Engineer: The target is a transcription initiation factor IIB family protein from Halobacteriales.
Target: MRNAYSVLNRELGLPVPPQQPVAFVPKLASEVDTSAETRHEASQIAERAAETGRSSGRNPAGVAAACLEIAATDTEDEITQEELAAAADVCSATVRSNRDTLKKQLRR
Starting antibody, VH (HC) and VL (LC): VH: EVQLLESGGGLVQPGGSLRLSCAVSGITFKKIQMNWVRQAPGKGLEWIGIIKRSGSTEYATWAKGRFTISRDNSKNTVYLQMNSLRAEDTAVYYCARLKRLYMIHSWLDLWGQGTLVTVSS VL: DIQMTQSPSSVSASVGDRVTITCQSSPSDIEIDVSWYQQKPGKAPKLLIYEDTKLQSGVPSRFSGSGSGTDFTLTISSLQPEDFATYYCGGGLDDSLPFTFGGGTKVEIK

Predicted starting complex, target first:
Amino acid sequence: MRNAYSVLNRELGLPVPPQQPVAFVPKLASEVDTSAETRHEASQIAERAAETGRSSGRNPAGVAAACLEIAATDTEDEITQEELAAAADVCSATVRSNRDTLKKQLRR
Amino acid sequence: EVQLLESGGGLVQPGGSLRLSCAVSGITFKKIQMNWVRQAPGKGLEWIGIIKRSGSTEYATWAKGRFTISRDNSKNTVYLQMNSLRAEDTAVYYCARLKRLYMIHSWLDLWGQGTLVTVSS
Amino acid sequence: DIQMTQSPSSVSASVGDRVTITCQSSPSDIEIDVSWYQQKPGKAPKLLIYEDTKLQSGVPSRFSGSGSGTDFTLTISSLQPEDFATYYCGGGLDDSLPFTFGGGTKVEIK
Repeated sequence: MRNAYSVLNRELGLPVPPQQPVAFVPKLASEVDTSAETRHEASQIAERAAETGRSSGRNPAGVAAACLEIAATDTEDEITQEELAAAADVCSATVRSNRDTLKKQLRR
Repeated sequence: EVQLLESGGGLVQPGGSLRLSCAVSGITFKKIQMNWVRQAPGKGLEWIGIIKRSGSTEYATWAKGRFTISRDNSKNTVYLQMNSLRAEDTAVYYCARLKRLYMIHSWLDLWGQGTLVTVSS
Repeated sequence: DIQMTQSPSSVSASVGDRVTITCQSSPSDIEIDVSWYQQKPGKAPKLLIYEDTKLQSGVPSRFSGSGSGTDFTLTISSLQPEDFATYYCGGGLDDSLPFTFGGGTKVEIK
């Protein structure tokens, strides 16, 4: 369990806020030591994906990892899919699946 | 200032071989993905192929088997090896840097000046 | 592989004219985006437009791109003397697919 905020909110009767992929981008970017440019672009990708609603029902950390992979390619950072998968606590296949979905969404 | 400079062009006989160079300065070479594009006299642009950051390559169908793209990161240089040259390979050869967005959008934002290859007896 | 059909092959125009150049990709069930290039005689091509509509730094605002999917247009709103050149569209699907150019459109002085 990585979300103590959600546990505390349930214990206190507070609403649990939605876990959006964009919220995971800063943590993952820090863990794999991306450039500020990569982090910024990944956040924009995550926000755009949320606007379409197509990330709903997916592991938000895995979606954020895919956003960082796409952004790192654009900014030419040396970040591997394996590093991102490890940071997000998902397998590389999950990152790859989310990346391919995001690419389809972004082409529009 | 980022610069791409092709060299190695010249006159070669049919059936011969030639290696072109694309020297890169002003940026981190290791991250560059480089294309070769040619243009026969009076004709349009024809994409030949690309070498990616990883060193993997892709080619136009017509170029496969005769043309090989390679890179030497220690010399900041991309190469085009051309074999079994024919008269129709006479062209100006350009290197061009790939820019990319979202792993799906691609364009060639920076071009060298070109080097002329003439294949003639 | 995708193919890019560019039209017209040439345009004869005067300074101040609006010039429209089109590019169509095939097969029609595969959507791409294009970039547009200008080439003057004896010179290397120069990027004008990328991602269909985005203007490269230093390119005058009289150049614009439009379209999407498989049909794309480059427009020069008021032709200037330095715009007499050959124009190419180019595109690819992703990092695993070949890049392809249109056949070119030569813009000539009338």

Analyst: The structures and binding outcomes discussed here are all computed predictions, and none has been measured in an experiment.

Engineer: Counting sequentially along each chain, trial 1 makes the HC mutation M to W at position 103, in CDR-H3. What happens?

Analyst: It is predicted to destabilize the complex, so the parent sequence stays. HC M103 packs against target I70, T73, R99 and K103, all on helices. The model cannot place W103 reliably, so its contacts are unknown. Tryptophan's bulk may be hard to fit where methionine sat.

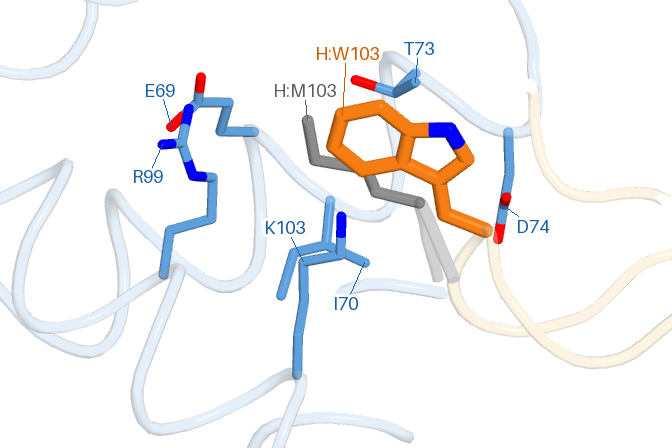
HC M103W, with the old side chain in gray, the new one in orange and target residues including I70, T73, R99 and K103 in blue. Only one of the repeated predictions is pictured each time, with dashes for its possible hydrogen bonds; the description keeps to bonds found in a majority of the models.

Engineer: Trial 2 pairs HC R to N at position 100, in CDR-H3, with LC I to D at position 32, in CDR-L1. How does the pair fare?

Analyst: The pair is predicted to destabilize the complex, and neither mutation is kept. HC R100 only grazes target T73 and D74, and LC I32 only grazes target R107. Neither replacement is placed reliably. Losing a positive charge near acidic D74 may contribute, but the trial cannot separate the two mutations.

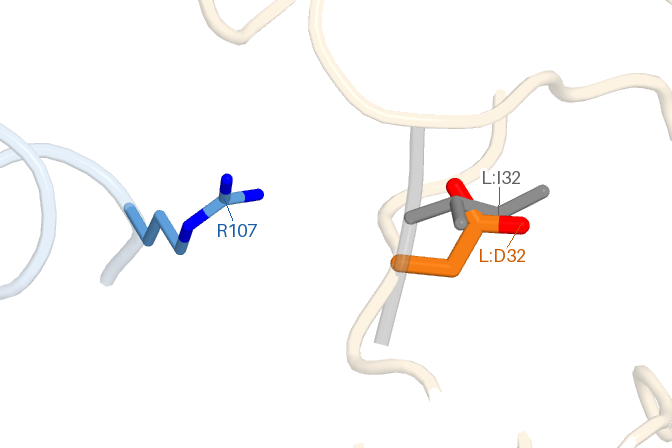
LC I32D beside target R107.

Engineer: Trial 3 is HC H to F at position 105, in CDR-H3. What is the prediction?

Analyst: This mutation is predicted to stabilize the complex, and F105 enters the parent sequence. H105 has slight contact with target L106, whereas F105 packs against target R107. That larger nonpolar surface probably helps, even though HC Y102 loses its packing on target E41 and HC I104 loses a backbone H-bond to R107.

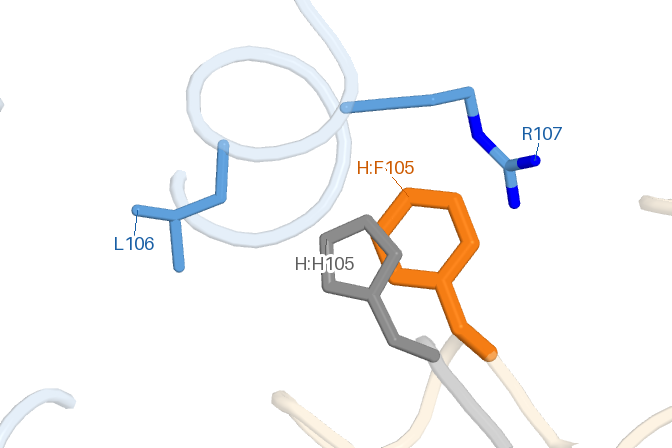
HC H105F near target L106 and R107.

Engineer: Trial 4 combines two HC mutations, K to Y at position 31 in CDR-H1 and I to K at position 104 in CDR-H3. What do they do?

Analyst: Together they are predicted to destabilize the complex strongly, so both are dropped. K31 packs on target E76, and I104 packs on target K103, L106 and R107. Neither new side chain has a dependable position. K104 would bring a positive charge toward two basic target residues, a likely penalty, though K31Y may share the blame.

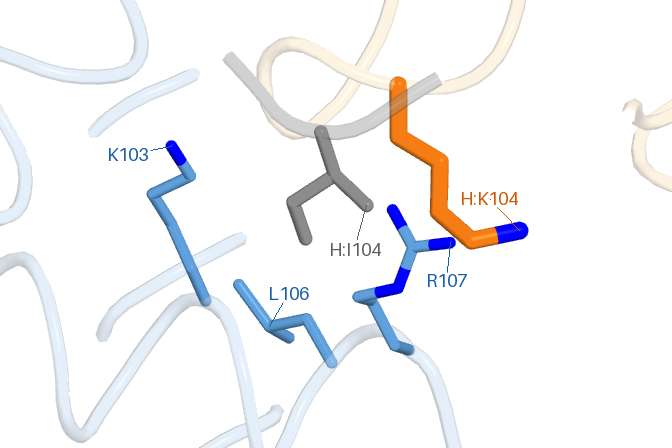
HC I104K near target K103, L106 and R107.

Engineer: Trial 5 makes LC I to V at position 32. Does it matter?

Analyst: It is predicted to leave the stability of the complex essentially unchanged, and the parent sequence keeps I32. Either side chain makes only marginal contact with target R107. Both are compact and nonpolar, which probably explains the small effect.

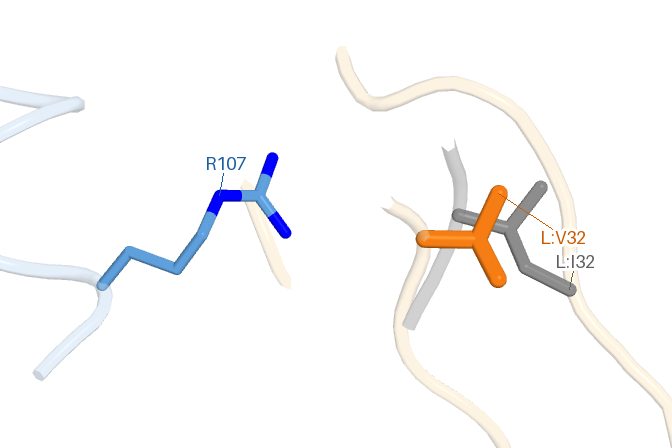
LC I32V beside target R107.

Engineer: Trial 6 changes three positions: HC Y to I at 102, HC I to P at 104, and LC D to E at 33. What follows?

Analyst: A strongly destabilized complex is predicted, and the parent sequence stands. Y102 packs on target I45, I70 and L106, H-bonds to target R48, and makes a backbone H-bond to target D74. I104 covers K103, L106 and R107, while LC D33 forms a salt bridge with R107. None of the replacements is placed confidently. Isoleucine cannot supply tyrosine's side-chain H-bond, one plausible loss among three untested separately.

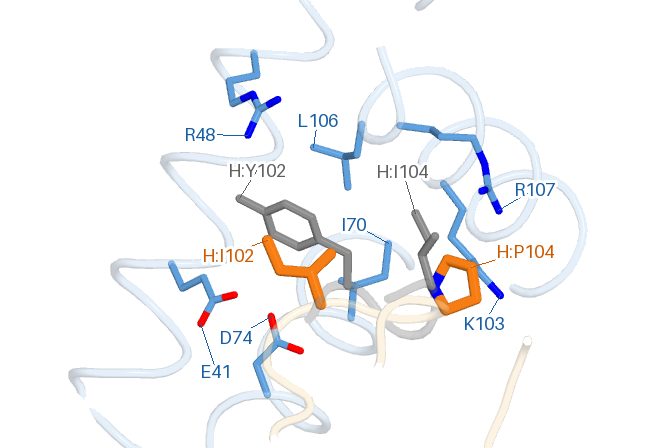
HC Y102I and I104P laid onto the earlier design's pose, with target residues including R48, I70, D74 and L106.

Engineer: Trial 7 uses the same positions: HC Y to S at 102, HC I to N at 104, and LC D to E at 33. And this set?

Analyst: It too is predicted to destabilize the complex strongly, and nothing is carried forward. The contacts at stake are the same, and again the new side chains have no reliable placement. Serine and asparagine offer much less nonpolar surface than tyrosine and isoleucine, a likely cost, but the three effects remain entangled.

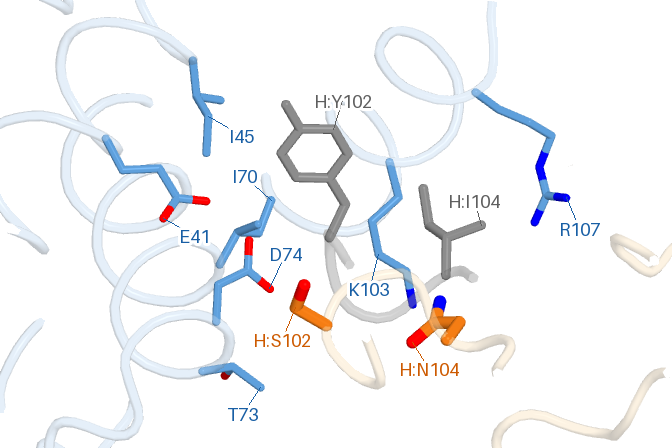
HC Y102S and I104N laid onto the earlier design's pose, with target residues including I45, I70, D74 and K103.

Engineer: Trial 8 is HC L to R at position 101, in CDR-H3. What does the prediction say?

Analyst: R101 is predicted to stabilize the complex and joins the parent sequence. Both leucine and arginine merely brush target D74, so the listed contacts do not account for the gain. A positive charge near that acid may help.

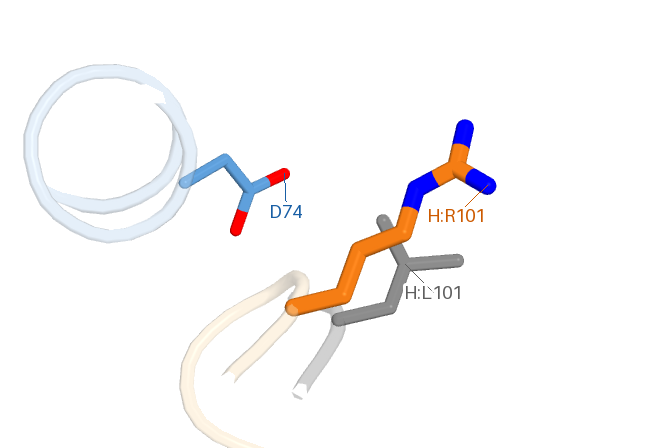
HC L101R beside target D74.

Engineer: Trial 9 joins LC D to S at position 33 with LC F to I at position 99, in CDR-L3. What is the result?

Analyst: The pair is predicted to stabilize the complex, so S33 and I99 are both kept. D33's salt bridge with target R107 gives way to a faint touch from S33, and position 99 has no steady target contact before or after. Meanwhile LC E31 and D94 gain salt bridges with R107, and D94 also packs on target K103. These neighboring acids may compensate for the lost charge, but the trial does not say which mutation matters.

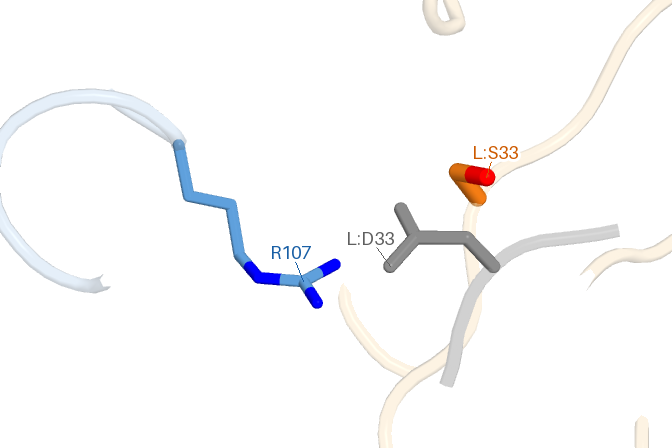
LC D33S beside target R107.

Engineer: Trial 10 tests HC I to Y at position 104 by itself. How does it do?

Analyst: Y104 is predicted to destabilize the complex strongly, and I104 stays. Tyrosine packs on and H-bonds to target R107, but the packing on K103 and L106 disappears. LC I32 also loses its backbone H-bond to R107, and LC D94 loses its contacts with K103 and R107. The larger side chain probably disturbs its surroundings more than its new H-bond repays.

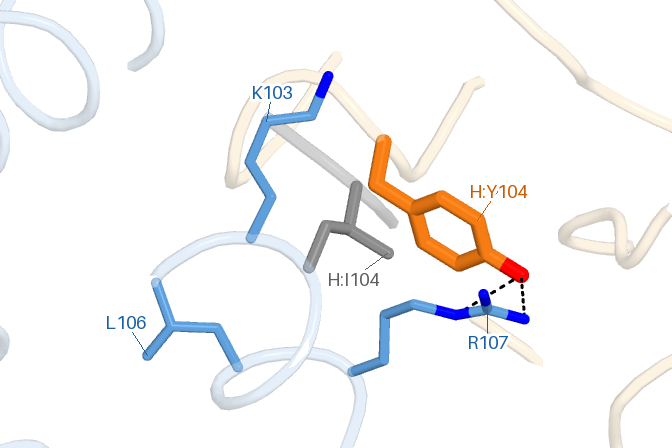
HC I104Y near target K103, L106 and R107.

Engineer: Trial 11 puts tyrosine at two positions, HC M to Y at 103 and LC I to Y at 32. What is predicted?

Analyst: The complex is predicted to be strongly destabilized, and the parent sequence is unchanged. Y103 still packs on target T73 and K103 and keeps the backbone H-bond to D74, but it loses I70 and R99. At LC position 32, the backbone H-bond to R107 survives. Tyrosine's rigid ring may cover the site less well than methionine, though Y32 could also contribute.

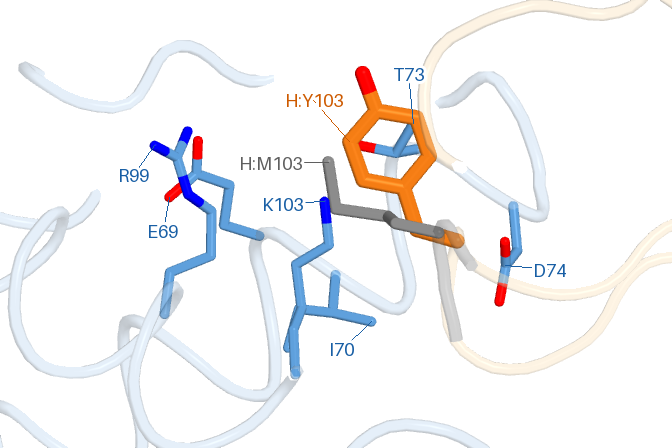
HC M103Y with target residues including I70, T73, R99 and K103.

Engineer: Trial 12 has four mutations: HC K to E at 52 and S to P at 54, both in CDR-H2, HC Y to F at 102, and LC D to S at 95, in CDR-L3. Where does that lead?

Analyst: The set is predicted to destabilize the complex, and all four are left out. K52 loses its packing on target E76, and D95 its salt bridge with target K103. Position 54 shifts from a light touch on E76 to one on E78. F102 keeps the backbone H-bond to D74 and packs on I45, I70 and L106, but the H-bond to R48 is gone, as is LC D94's salt bridge with R107. Lost charge pairing is a reasonable suspect, with no single mutation isolated.

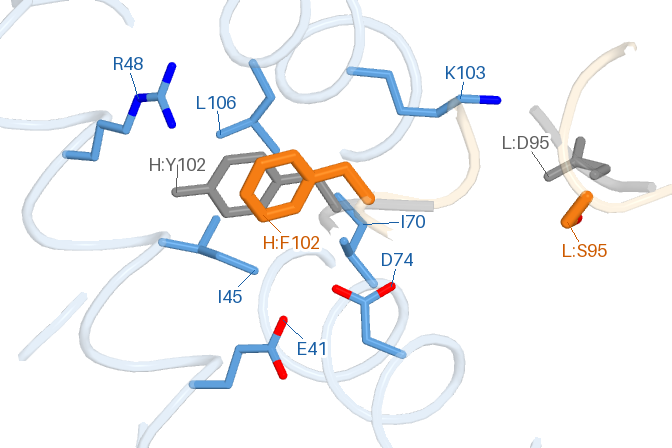
HC Y102F and LC D95S with target residues including R48, I70, K103 and L106.

Engineer: Trial 13 stays in CDR-H3, with HC R to K at 100, Y to F at 102 and I to S at 104. What happens?

Analyst: These mutations are predicted to destabilize the complex strongly, and the parent sequence holds. R100 lightly touches D74, while Y102 and I104 make the broad contacts already described. No replacement is placed reliably. Serine's small, polar side chain is a poor substitute for isoleucine's nonpolar one, which may be part of the cause.

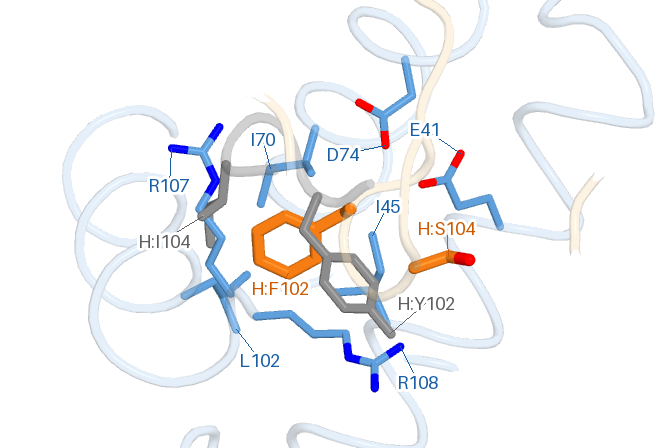
HC Y102F and I104S with target residues including I45, I70, D74 and R107.

Engineer: Trial 14 combines HC Q to A at 33, in CDR-H1, HC S to R at 54 and E to D at 58, both in CDR-H2, and LC G to N at 92, in CDR-L3. What does the set do?

Analyst: It is predicted to stabilize the complex, and all four mutations are carried forward. A33 keeps only a trace of Q33's packing on target E76. R54 packs on E76 and E78, forms a salt bridge with E78 and makes a backbone H-bond to E76. Positions 58 and 92 have no steady target contact. R54's charge suits this acidic loop, a likely but unisolated source of the gain.

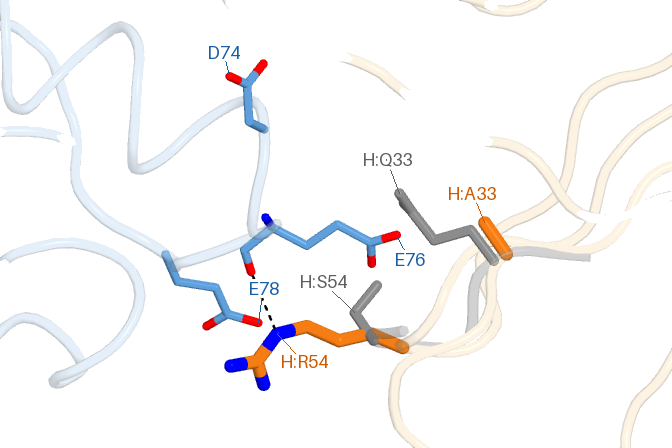
HC S54R and Q33A near target D74, E76 and E78.

Engineer: Trial 15 is LC S to L at position 33. How does it fare?

Analyst: L33 is predicted to destabilize the complex strongly, so S33 remains. Serine H-bonds to target R107; leucine can only pack on it, and that lost polar contact is a plausible cause. Contacts also shift in CDR-H2, where R53 loses its salt bridge with target E37.

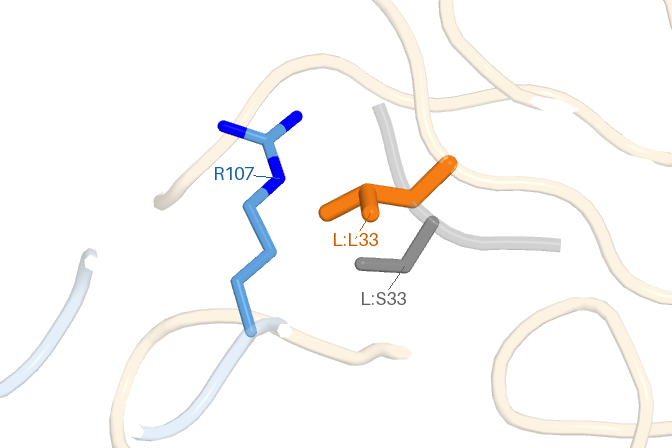
LC S33L beside target R107.

Engineer: Trial 16 pairs HC K to A at position 31 with HC R to K at position 54. What changes?

Analyst: Stability is predicted to stay about the same, and the parent sequence is retained. A31 loses a slight contact with target E37. K54 still packs on E78 but gives up the salt bridge and the contacts with E76. Lysine does preserve the positive charge, which may soften the loss.

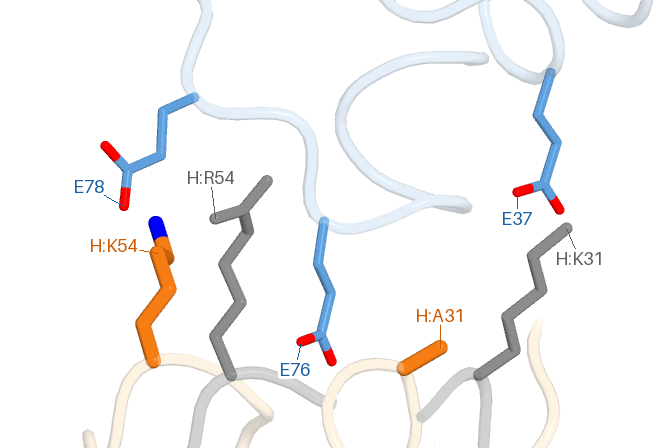
HC R54K and K31A near target E37, E76 and E78.

Engineer: Trial 17 brings together HC S to A at 106, in CDR-H3, LC I to V at 32, and LC P to K at 98, in CDR-L3. What is the outcome?

Analyst: The trio is predicted to stabilize the complex, and all three enter the parent sequence. V32 keeps I32's backbone H-bond to target R107, while positions 106 and 98 have no steady target contact in either version. The contacts therefore do not explain the gain.

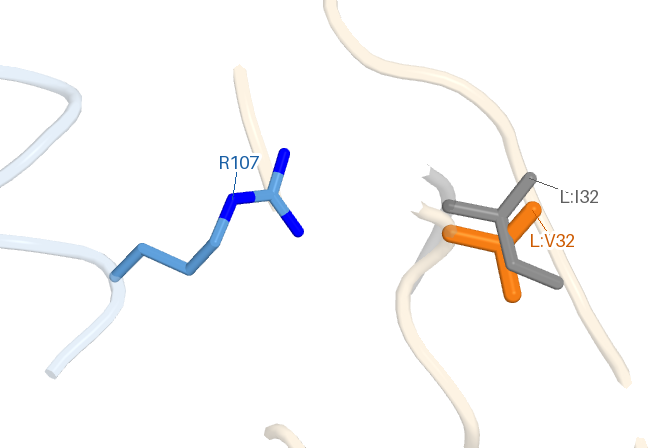
LC I32V beside target R107.

Engineer: Which sequence is best overall?

Analyst: The one from trial 17, with a large predicted improvement over the start.
Final antibody, VH and VL: VH: EVQLLESGGGLVQPGGSLRLSCAVSGITFKKIAMNWVRQAPGKGLEWIGIIKRRGSTDYATWAKGRFTISRDNSKNTVYLQMNSLRAEDTAVYYCARLKRRYMIFAWLDLWGQGTLVTVSS VL: DIQMTQSPSSVSASVGDRVTITCQSSPSDIEVSVSWYQQKPGKAPKLLIYEDTKLQSGVPSRFSGSGSGTDFTLTISSLQPEDFATYYCGGNLDDSLKITFGGGTKVEIK

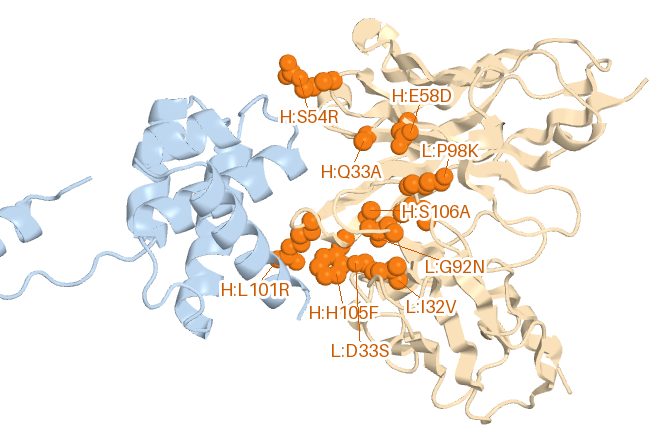
The whole final complex, with the target in pale blue, the binder in pale orange and side chains that differ from the start as orange spheres.

Engineer: What does this target want from a binder?

Analyst: The predictions favor a nonpolar CDR-H3 center flanked by matched charges. At HC 104, keep isoleucine: K, P, N, Y and S all accompany strong predicted losses, though only Y is tested alone. At HC 103, methionine spans I70, T73, R99 and K103; W alone is unfavorable, and Y fares badly alongside another mutation. HC Y102 combines packing with an H-bond to R48, but its replacements are never isolated. Phenylalanine at HC 105 is favored on its own.

Around that center, basic HC residues at 52, 53, 54, 100 and 101 suit the acids E37, D74, E76 and E78. R101 has direct support, although it also sits near the like charge of R48. On the light chain, acidic E31, D94 and D95 suit R107 and K103. LC 33 favors small, polar serine over leucine, and LC 32 accepts either I or V.

Avoid bulky aromatics at HC 103 and 104, positive charge at HC 104, and loss of the acids facing R107 and K103. The last two cautions rest on combined mutations, so they are the more tentative.